# A nanobody against an ArsR-type helix-turn-helix protein

The target is an HTH arsR-type domain-containing protein from candidate-phyla bacteria, possibly a single domain of it: MMIDMFKALAEENRLKIVELLSKGSLCVCEIEKKVKLPQNLVSHHLGVLKEAGIIENCRCGKNNYYSLNKNGLHNIIKALNKIGGNNEN

The starting binder is a 118-residue nanobody: QVKLEESGGGLVQAGGSLRLSCAASGSTSSINFLGWFRQAPGKEREFVADINPESGNTYYADSVKGRFTIYRDNYKNTVYLQMNSLKPEDTAVYYCNALVLRQLRLYWGQGTQVTVSS

Here is the predicted structure of the unmutated complex.
């Protein structure tokens, strides 16, 4: 749940992927080009992010597109707010 | 580091409008989402709306969709929340919020009170 989300984000390439997807949906090939990683590693990272509820995919014809899951972002924000109690608003 | 400054809150009659502003300063190029949460007395802070400052993509809570509009200054780290058709249920302290994913960190403003009278 919350710990799984932090584990999923605690990797530089996965953070980069989330940043890219914050700008719009992308297919796997576009993500590969932008993060400059082999397809099998990108697919692994996407799987970890999807399982944590941070991203979601839509199969549009033969293409598989990924985008941010809005609920996952809200949950990340809530978790960070709880952990950051020493930096409270 | 990021600093957030809200303005634009106040008292308004039901059905009225307000526009909130949030100016971000500091390391603003690292901000992935900039937007608004609100907290009514005795309730948890809830998401209202945000925008990706780079792409312009916007996101809204269902409770405000169609009534609130978030938009950005084209060249700056300022976002606006246009709140139309206000209801007493919108009464809350509205907090500006910035998410920096690279730091896994949230930044908050001090809040601005919005009060909607019936």
């Amino acid at each position: 749940m919350m710990i799984d989300m932090f584990k999923a984000l605690a990797e530089e390439n996965r953070l980069k992927i989330v940043e890219l997807l914050s700008k719009g949906s992308l297919c796997v090939c576009e993500i590969e080009k932008k993060v400059k990683l082999p397809q099998n590693l990108v697919s692994h990272h996407l799987g970890v992010l999807k399982e944590a509820g941070i991203i979601e995919n839509c199969r549009c014809g033969k293409n598989n597109y990924y985008s941010l899951n809005k609920n996952g972002l809200h949950n990340i924000i809530k978790a960070l707010n709880k952990i950051g109690g020493n930096n409270e608003n | 580091q990021v600093k957030l400054e809200e303005s634009g809150g106040g008292l308004v009659q039901a059905g009225g409008s307000l526009r909130l502003s949030c100016a971000a300063s500091g390391s603003t190029s690292s901000i992935n989402f900039l937007g608004w949460f609100r907290q009514a007395p005795g309730k948890e802070r809830e998401f209202v709306a945000d925008i990706n400052p780079e792409s312009g993509n916007t996101y809204y809570a269902d409770s405000v969709k169609g009534r609130f509009t978030i938009y950005r200054d084209n060249y700056k780290n300022t976002v606006y929340l246009q709140m139309n058709s206000l209801k007493p249920e919108d009464t809350a302290v509205y907090y500006c919020n910035a998410l920096v994913l690279r730091q896994l960190r949230l930044y908050w403003g001090q809040g601005t009170q919005v009060t909607v009278s019936s």

The site spans a target helix carrying Val18, Glu19, Ser22 and Lys23, a strand containing Leu68, and a helix running from Lys70 through His74 and Ile77 to Asn81. The nanobody meets it with all three CDR loops and part of its framework. Residues are numbered sequentially along each chain, without an antibody numbering scheme.

All structures and outcomes here are computed predictions, not measurements. Each design is made from, and compared with, the best one so far, called the reference.

## CDR3 against the target helices

The mutation p.Leu101Asn is predicted to make binding much weaker. In the reference, this CDR3 leucine rests against target Val18 and Glu19. The variant yields no reliable bound structure, so the cause must be inferred: a short, polar amide is probably a poor partner for valine.

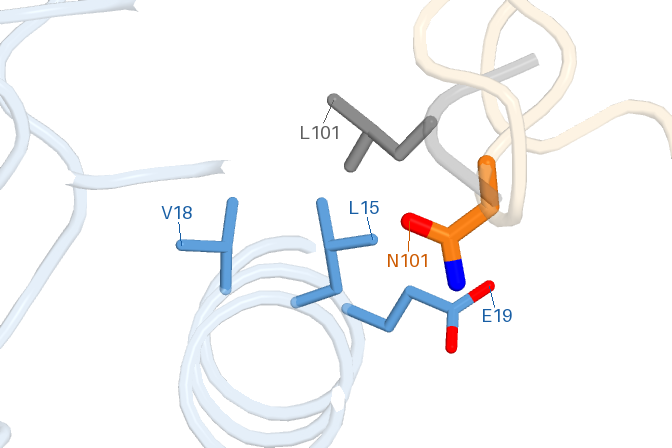
Binder p.Leu101Asn laid onto the earlier pose near target Leu15, Val18 and Glu19, with the old side chain gray, the new one orange and target residues blue. Dashes in these pictures mark polar contacts in a single prediction; only those that persist from model to model count as bonds in the text.

With p.Leu101Gln, the binder is expected to hold the target far less firmly. Again, it cannot be placed with confidence. The longer amide does no evident good, which suggests that the patch at target Val18 needs hydrophobic character more than reach. Leu101 stays.

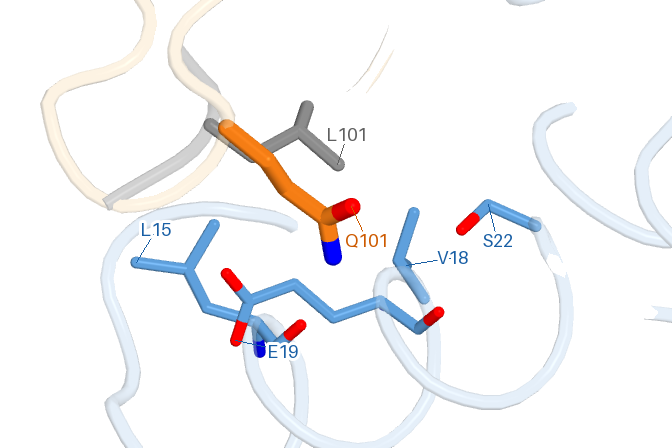
Binder p.Leu101Gln laid onto the earlier pose near target Leu15, Val18, Glu19 and Ser22.

Bearing p.Leu106Gln, the binder is predicted to bind more strongly. The CDR3 leucine lies against target Ile77, Leu80 and Asn81; glutamine keeps the Ile77 contact and hydrogen-bonds to target His74 and Glu88. The pose also shifts, bringing binder Phe37 against target His74 and breaking the hydrogen bond from binder Asn32 to target Glu19. The gain may therefore owe as much to repositioning as to the amide. This design becomes the reference.

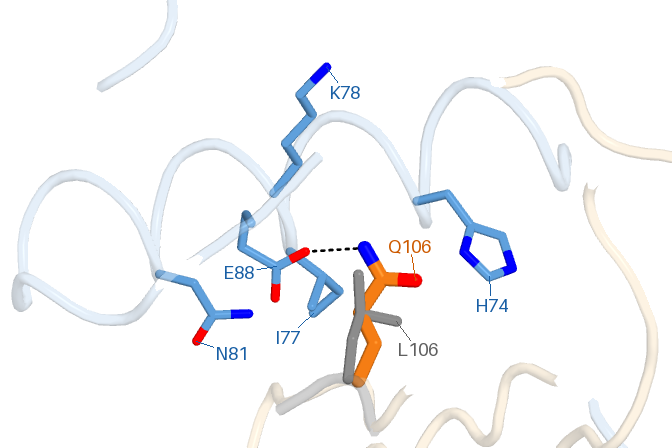
Binder p.Leu106Gln near target His74, Ile77, Asn81 and Glu88, with the old binder laid onto the new pose.

## The surface between Ser22 and Lys70

The mutation p.Phe33Glu is predicted to disfavor complex formation strongly. The CDR1 phenylalanine covers target Ser22, Leu68 and Lys70, whereas the glutamate variant has no dependable pose. Despite the nearby lysine, shielding a carboxylate from water here is probably too costly.

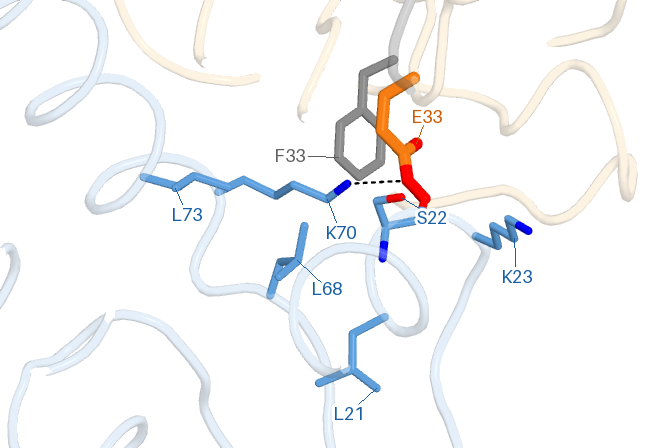
Binder p.Phe33Glu near target Ser22, Leu68 and Lys70.

For p.Ser55Asn, computed binding is higher. Both residues hydrogen-bond from CDR2 to the backbone of target Lys23. Binder Asn57 now also bonds to that backbone, and binder Phe47 gains a backbone hydrogen bond to target Asn71, while binder Asn52 loses some of its hold on target Ser22. These exchanges offer no single clear explanation. Asn55 is carried forward.

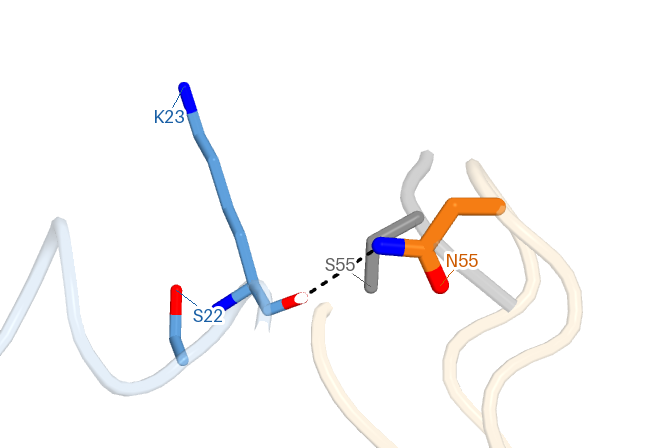
Binder p.Ser55Asn near target Ser22 and Lys23.

The pair p.Tyr59Glu/p.Gln106Phe makes predicted binding stronger. In CDR2, a tyrosine that leans on target Lys70 gives way to a glutamate that forms a salt bridge with it, albeit close to the like charge of target Glu56. In CDR3, phenylalanine trades glutamine's hydrogen bonds for packing against target Leu73, His74 and Ile77. Either change could help, and their contributions cannot be separated. Both enter the reference.

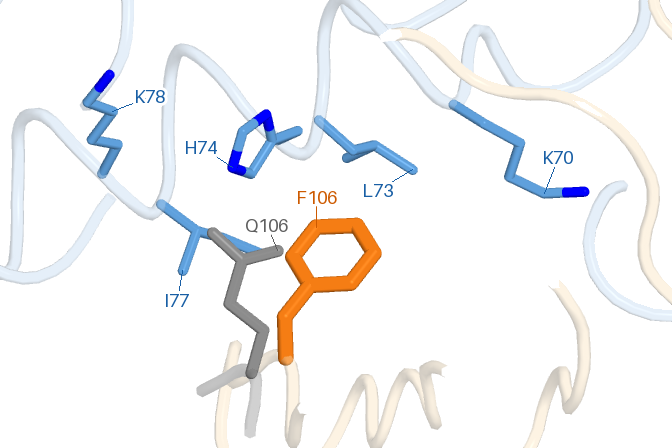
Binder p.Gln106Phe near target Leu73, His74 and Ile77.

With p.Asp50Glu, the modelled binder holds the target much less firmly. Asp50 in CDR2 forms a salt bridge with target Lys70, and the variant gives no trustworthy complex. Since charge is conserved, the extra methylene is the likely difficulty.

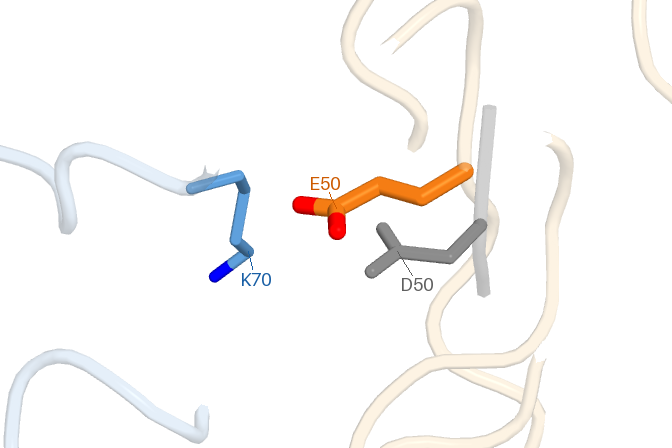
Binder p.Asp50Glu near target Lys70.

Bearing p.Phe33Leu, the binder is expected to bind more strongly. Leucine keeps the contacts with target Ser22 and Lys70 but gives up Leu68, and binder Asn52 regains its side-chain hydrogen bond to target Ser22. A smaller residue that remains nonpolar may let CDR2 settle more closely. This design is the new reference.

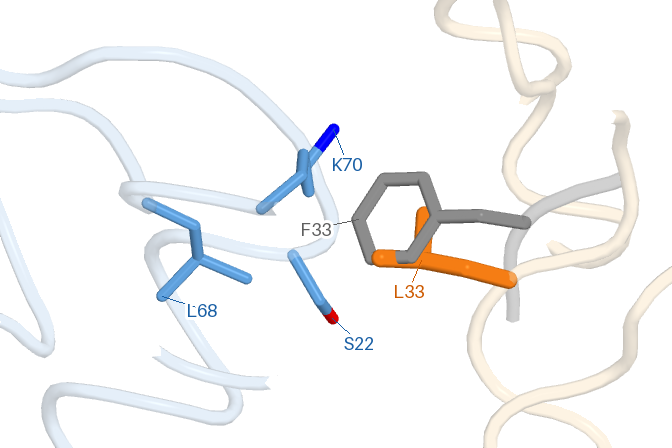
Binder p.Phe33Leu near target Ser22, Leu68 and Lys70.

The mutation p.Asn52Leu likely disfavors complex formation, with a large predicted loss. Asparagine hydrogen-bonds to both the backbone and the side chain of target Ser22. Leucine is similar in size but can do neither, and it only touches target Lys23. Binder Asn55 and Asn57 also lose their contacts with that lysine, suggesting that a polar residue at 52 anchors the loop.

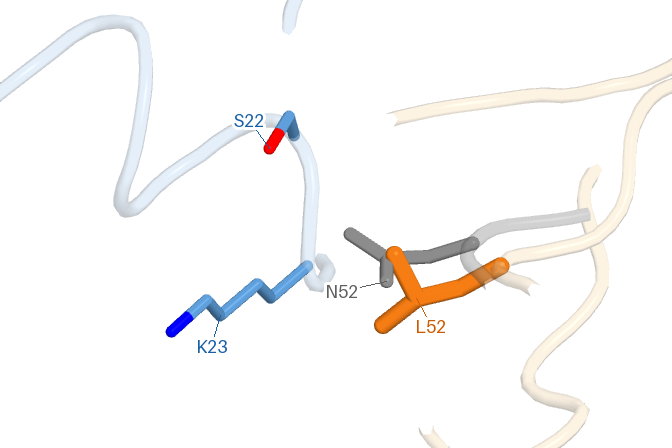
Binder p.Asn52Leu near target Ser22 and Lys23.

For p.Leu33Pro/p.Glu54Arg, predicted binding is far lower. No credible pose emerges. Proline replaces the leucine against target Ser22 and Lys70 and may distort CDR1, while arginine puts a positive charge where binder Glu54 pairs with target Lys23. Either or both could be responsible, and neither is kept.

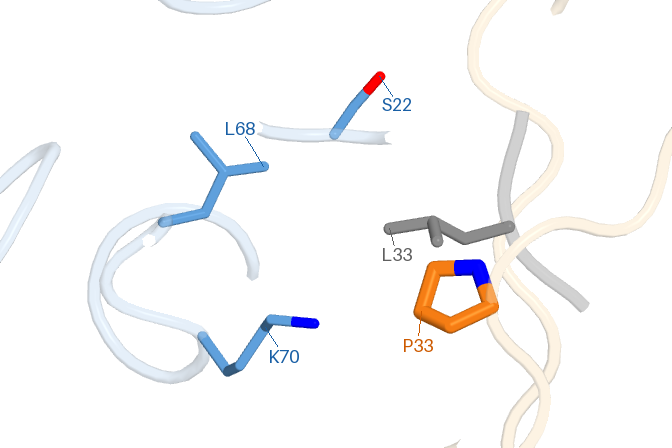
Binder p.Leu33Pro near target Ser22, Leu68 and Lys70.

Tried in the reference that now carries Leu33, p.Asp50Glu makes computed binding much weaker. This time a pose is available, and the salt bridge to target Lys70 survives. However, binder Asn52 loses its side-chain bond to target Ser22, and both it and binder Asn55 lose packing against target Lys23. The longer acid appears to reach its partner at the expense of neighboring contacts.

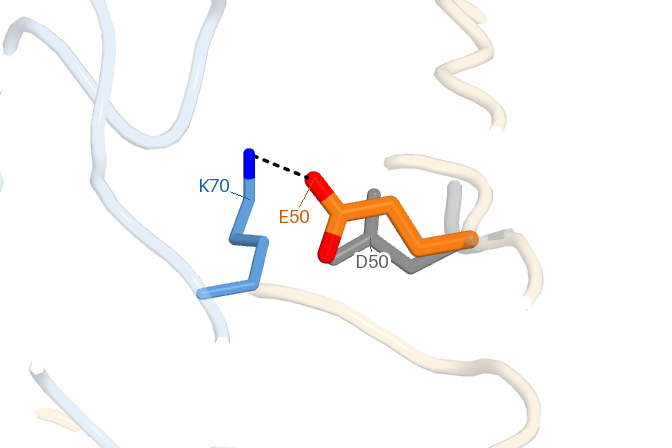
Binder p.Asp50Glu near target Lys70.

## CDR2 beside Lys23

With the reversion p.Asn55Ser, the binder is predicted to hold the target about as firmly. Serine, like asparagine, touches target Lys23 and hydrogen-bonds to its backbone. The earlier advantage of asparagine thus seems to depend on the surrounding sequence. The reference retains Asn55.

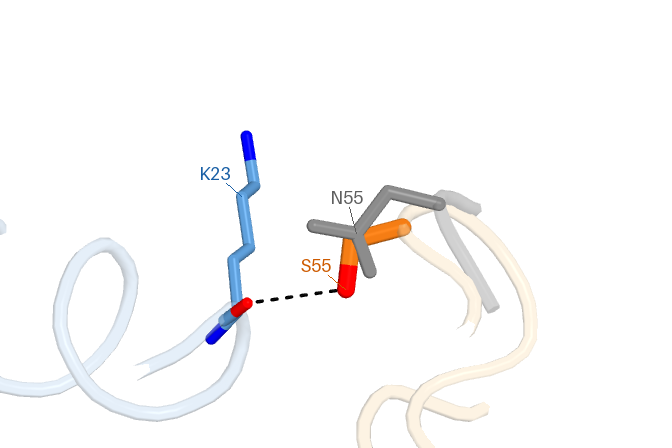
Binder p.Asn55Ser near target Lys23.

Bearing p.Asn52Thr, the binder binds with essentially unchanged predicted strength. Threonine loses the hydrogen bond to the side chain of target Ser22 but preserves the one to its backbone, along with the Lys23 contact. Set beside the leucine variant, this points to the backbone bond as the more important one. Asn52 remains.

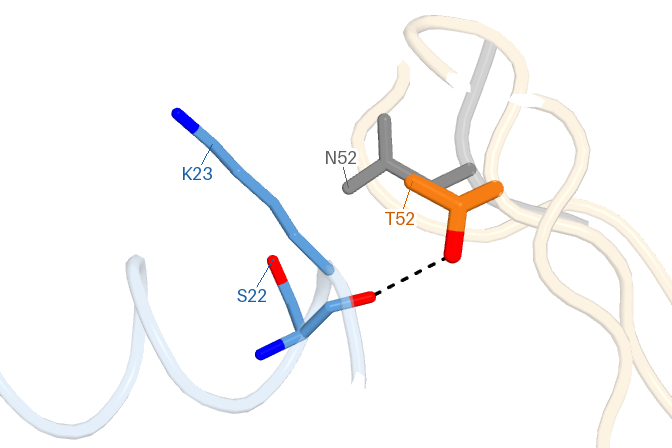
Binder p.Asn52Thr near target Ser22 and Lys23.

## Contacts at Leu9 and Lys70

The mutation p.Leu104Tyr likely leaves predicted complex formation unaffected. The CDR3 leucine only grazes target Leu9, Ile77 and Asn81. Tyrosine lies against Leu9 and hydrogen-bonds to its backbone, and binder Arg102 gains a salt bridge to target Glu19. The added contacts bring no clear benefit, and the mutation is not adopted.

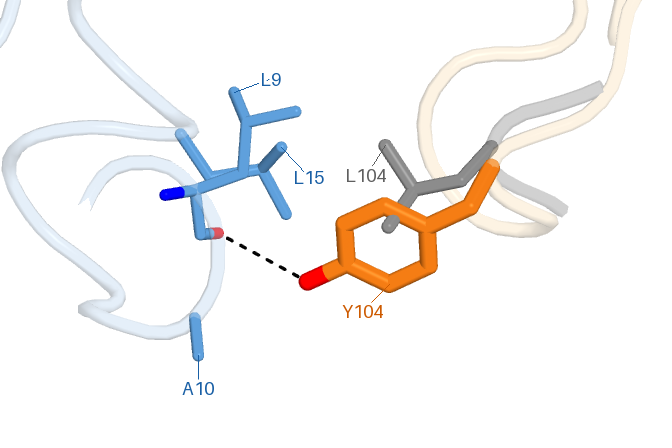
Binder p.Leu104Tyr near target Leu9, Ala10 and Leu15.

For p.Glu59Pro, expected binding is much lower. The salt bridge to target Lys70 disappears, leaving proline scarcely in contact, and binder residues 52, 55 and 57 loosen their grip on target Ser22 and Lys23. Both the lost charge and proline's backbone constraints may contribute. Glu59 stays.

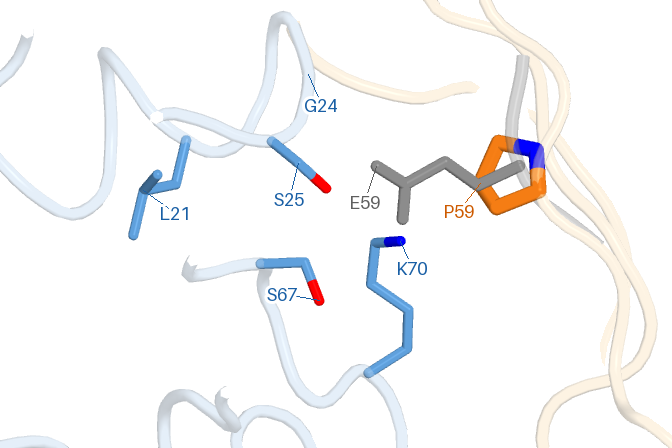
Binder p.Glu59Pro near target Gly24, Ser25, Ser67 and Lys70.

## CDR3 along Leu73, His74 and Ile77

The mutation p.Phe106Ile makes predicted binding no different to speak of. Isoleucine covers target His74 and Ile77 as phenylalanine does, so an aromatic ring appears unnecessary. The reference keeps Phe106.

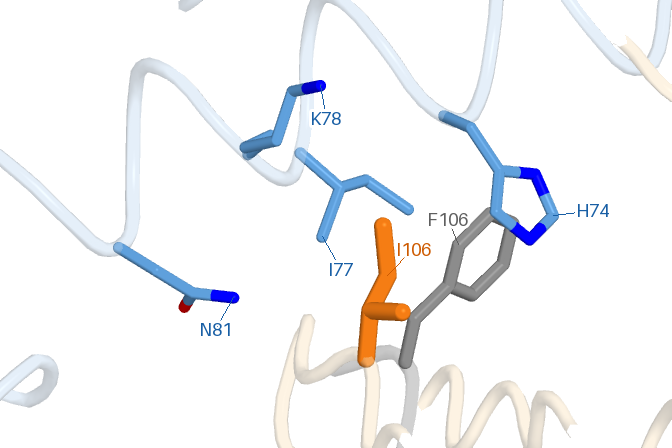
Binder p.Phe106Ile near target His74, Ile77, Lys78 and Asn81.

With p.Leu99Tyr, the binder is expected to hold the target less firmly. Tyrosine makes fuller contact with target Leu73 and Ile77, which leucine merely brushes. Yet binder Asn52 loses its side-chain bond to target Ser22, and binder Glu54 its salt bridge to target Lys23. The bulky ring may improve local packing while displacing CDR2.

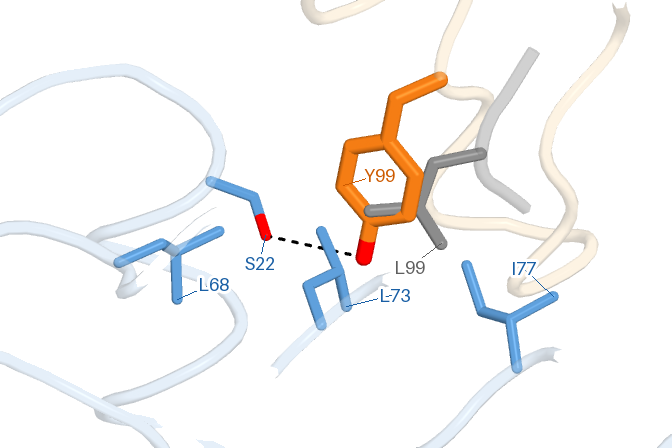
Binder p.Leu99Tyr near target Ser22, Leu68, Leu73 and Ile77.

Bearing p.Leu99Met, the modelled binder binds with about the same strength. Methionine reaches target Leu73 without costing CDR2 any contacts, perhaps because its flexible chain fits more easily than a ring. With no clear gain, Leu99 is retained.

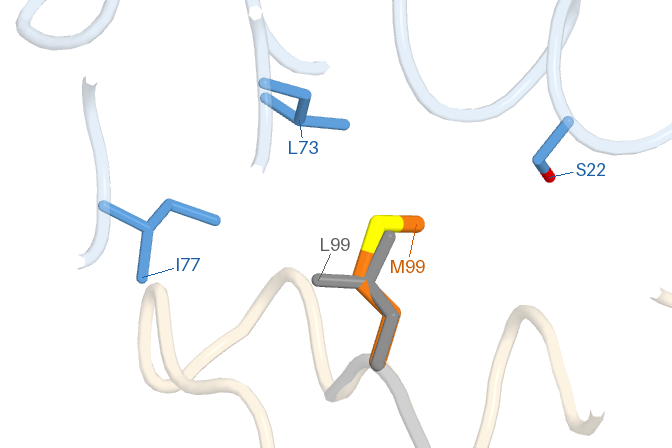
Binder p.Leu99Met near target Ser22, Leu73 and Ile77.

## The assembled interface

The best design overall carries p.Phe33Leu/p.Ser55Asn/p.Tyr59Glu/p.Leu106Phe. It is predicted to bind far better than the starting nanobody, and its interface is modelled with confidence.

Its sequence is: QVKLEESGGGLVQAGGSLRLSCAASGSTSSINLLGWFRQAPGKEREFVADINPENGNTEYADSVKGRFTIYRDNYKNTVYLQMNSLKPEDTAVYYCNALVLRQLRFYWGQGTQVTVSS

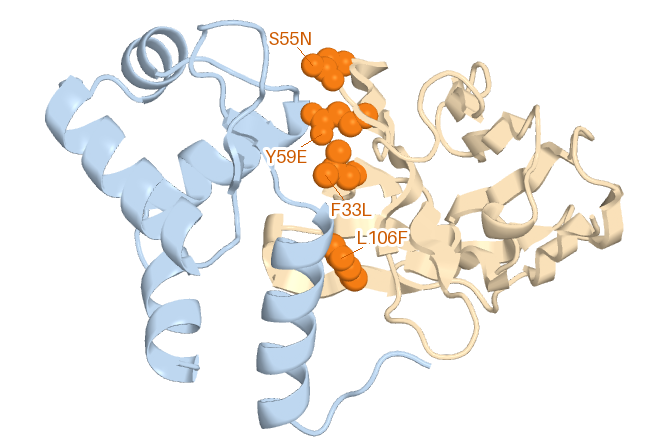
The whole final complex, with the target pale blue, the binder pale orange and side chains that differ from the start as orange spheres.

The predictions favor a binder that meets the target's lysines with acids: a short aspartate at 50 and a glutamate at 59 for Lys70, with Glu54 facing Lys23, although that pairing is not tested alone. Target Ser22 calls for a compact hydrogen-bonding residue at binder position 52, either asparagine or threonine, while asparagine or serine at 55 serves the backbone of target Lys23.

Around this polar cluster, the models favor leucine at 33 against target Ser22 and Lys70, and leucine at 101 against target Val18. Phenylalanine or isoleucine at 106 covers target His74 and Ile77, with binder framework residues Phe37, Arg45 and Trp108 also meeting His74 in the best design. Position 104 accepts leucine or tyrosine, and position 99 leucine or methionine.

The predictions argue against amides at 101, glutamate at 33 or 50, leucine at 52, proline at 59, tyrosine at 99, and the combination of Pro33 with Arg54. Above all, they disfavor added local contact that comes at the cost of CDR2's hold on target Ser22 and Lys23.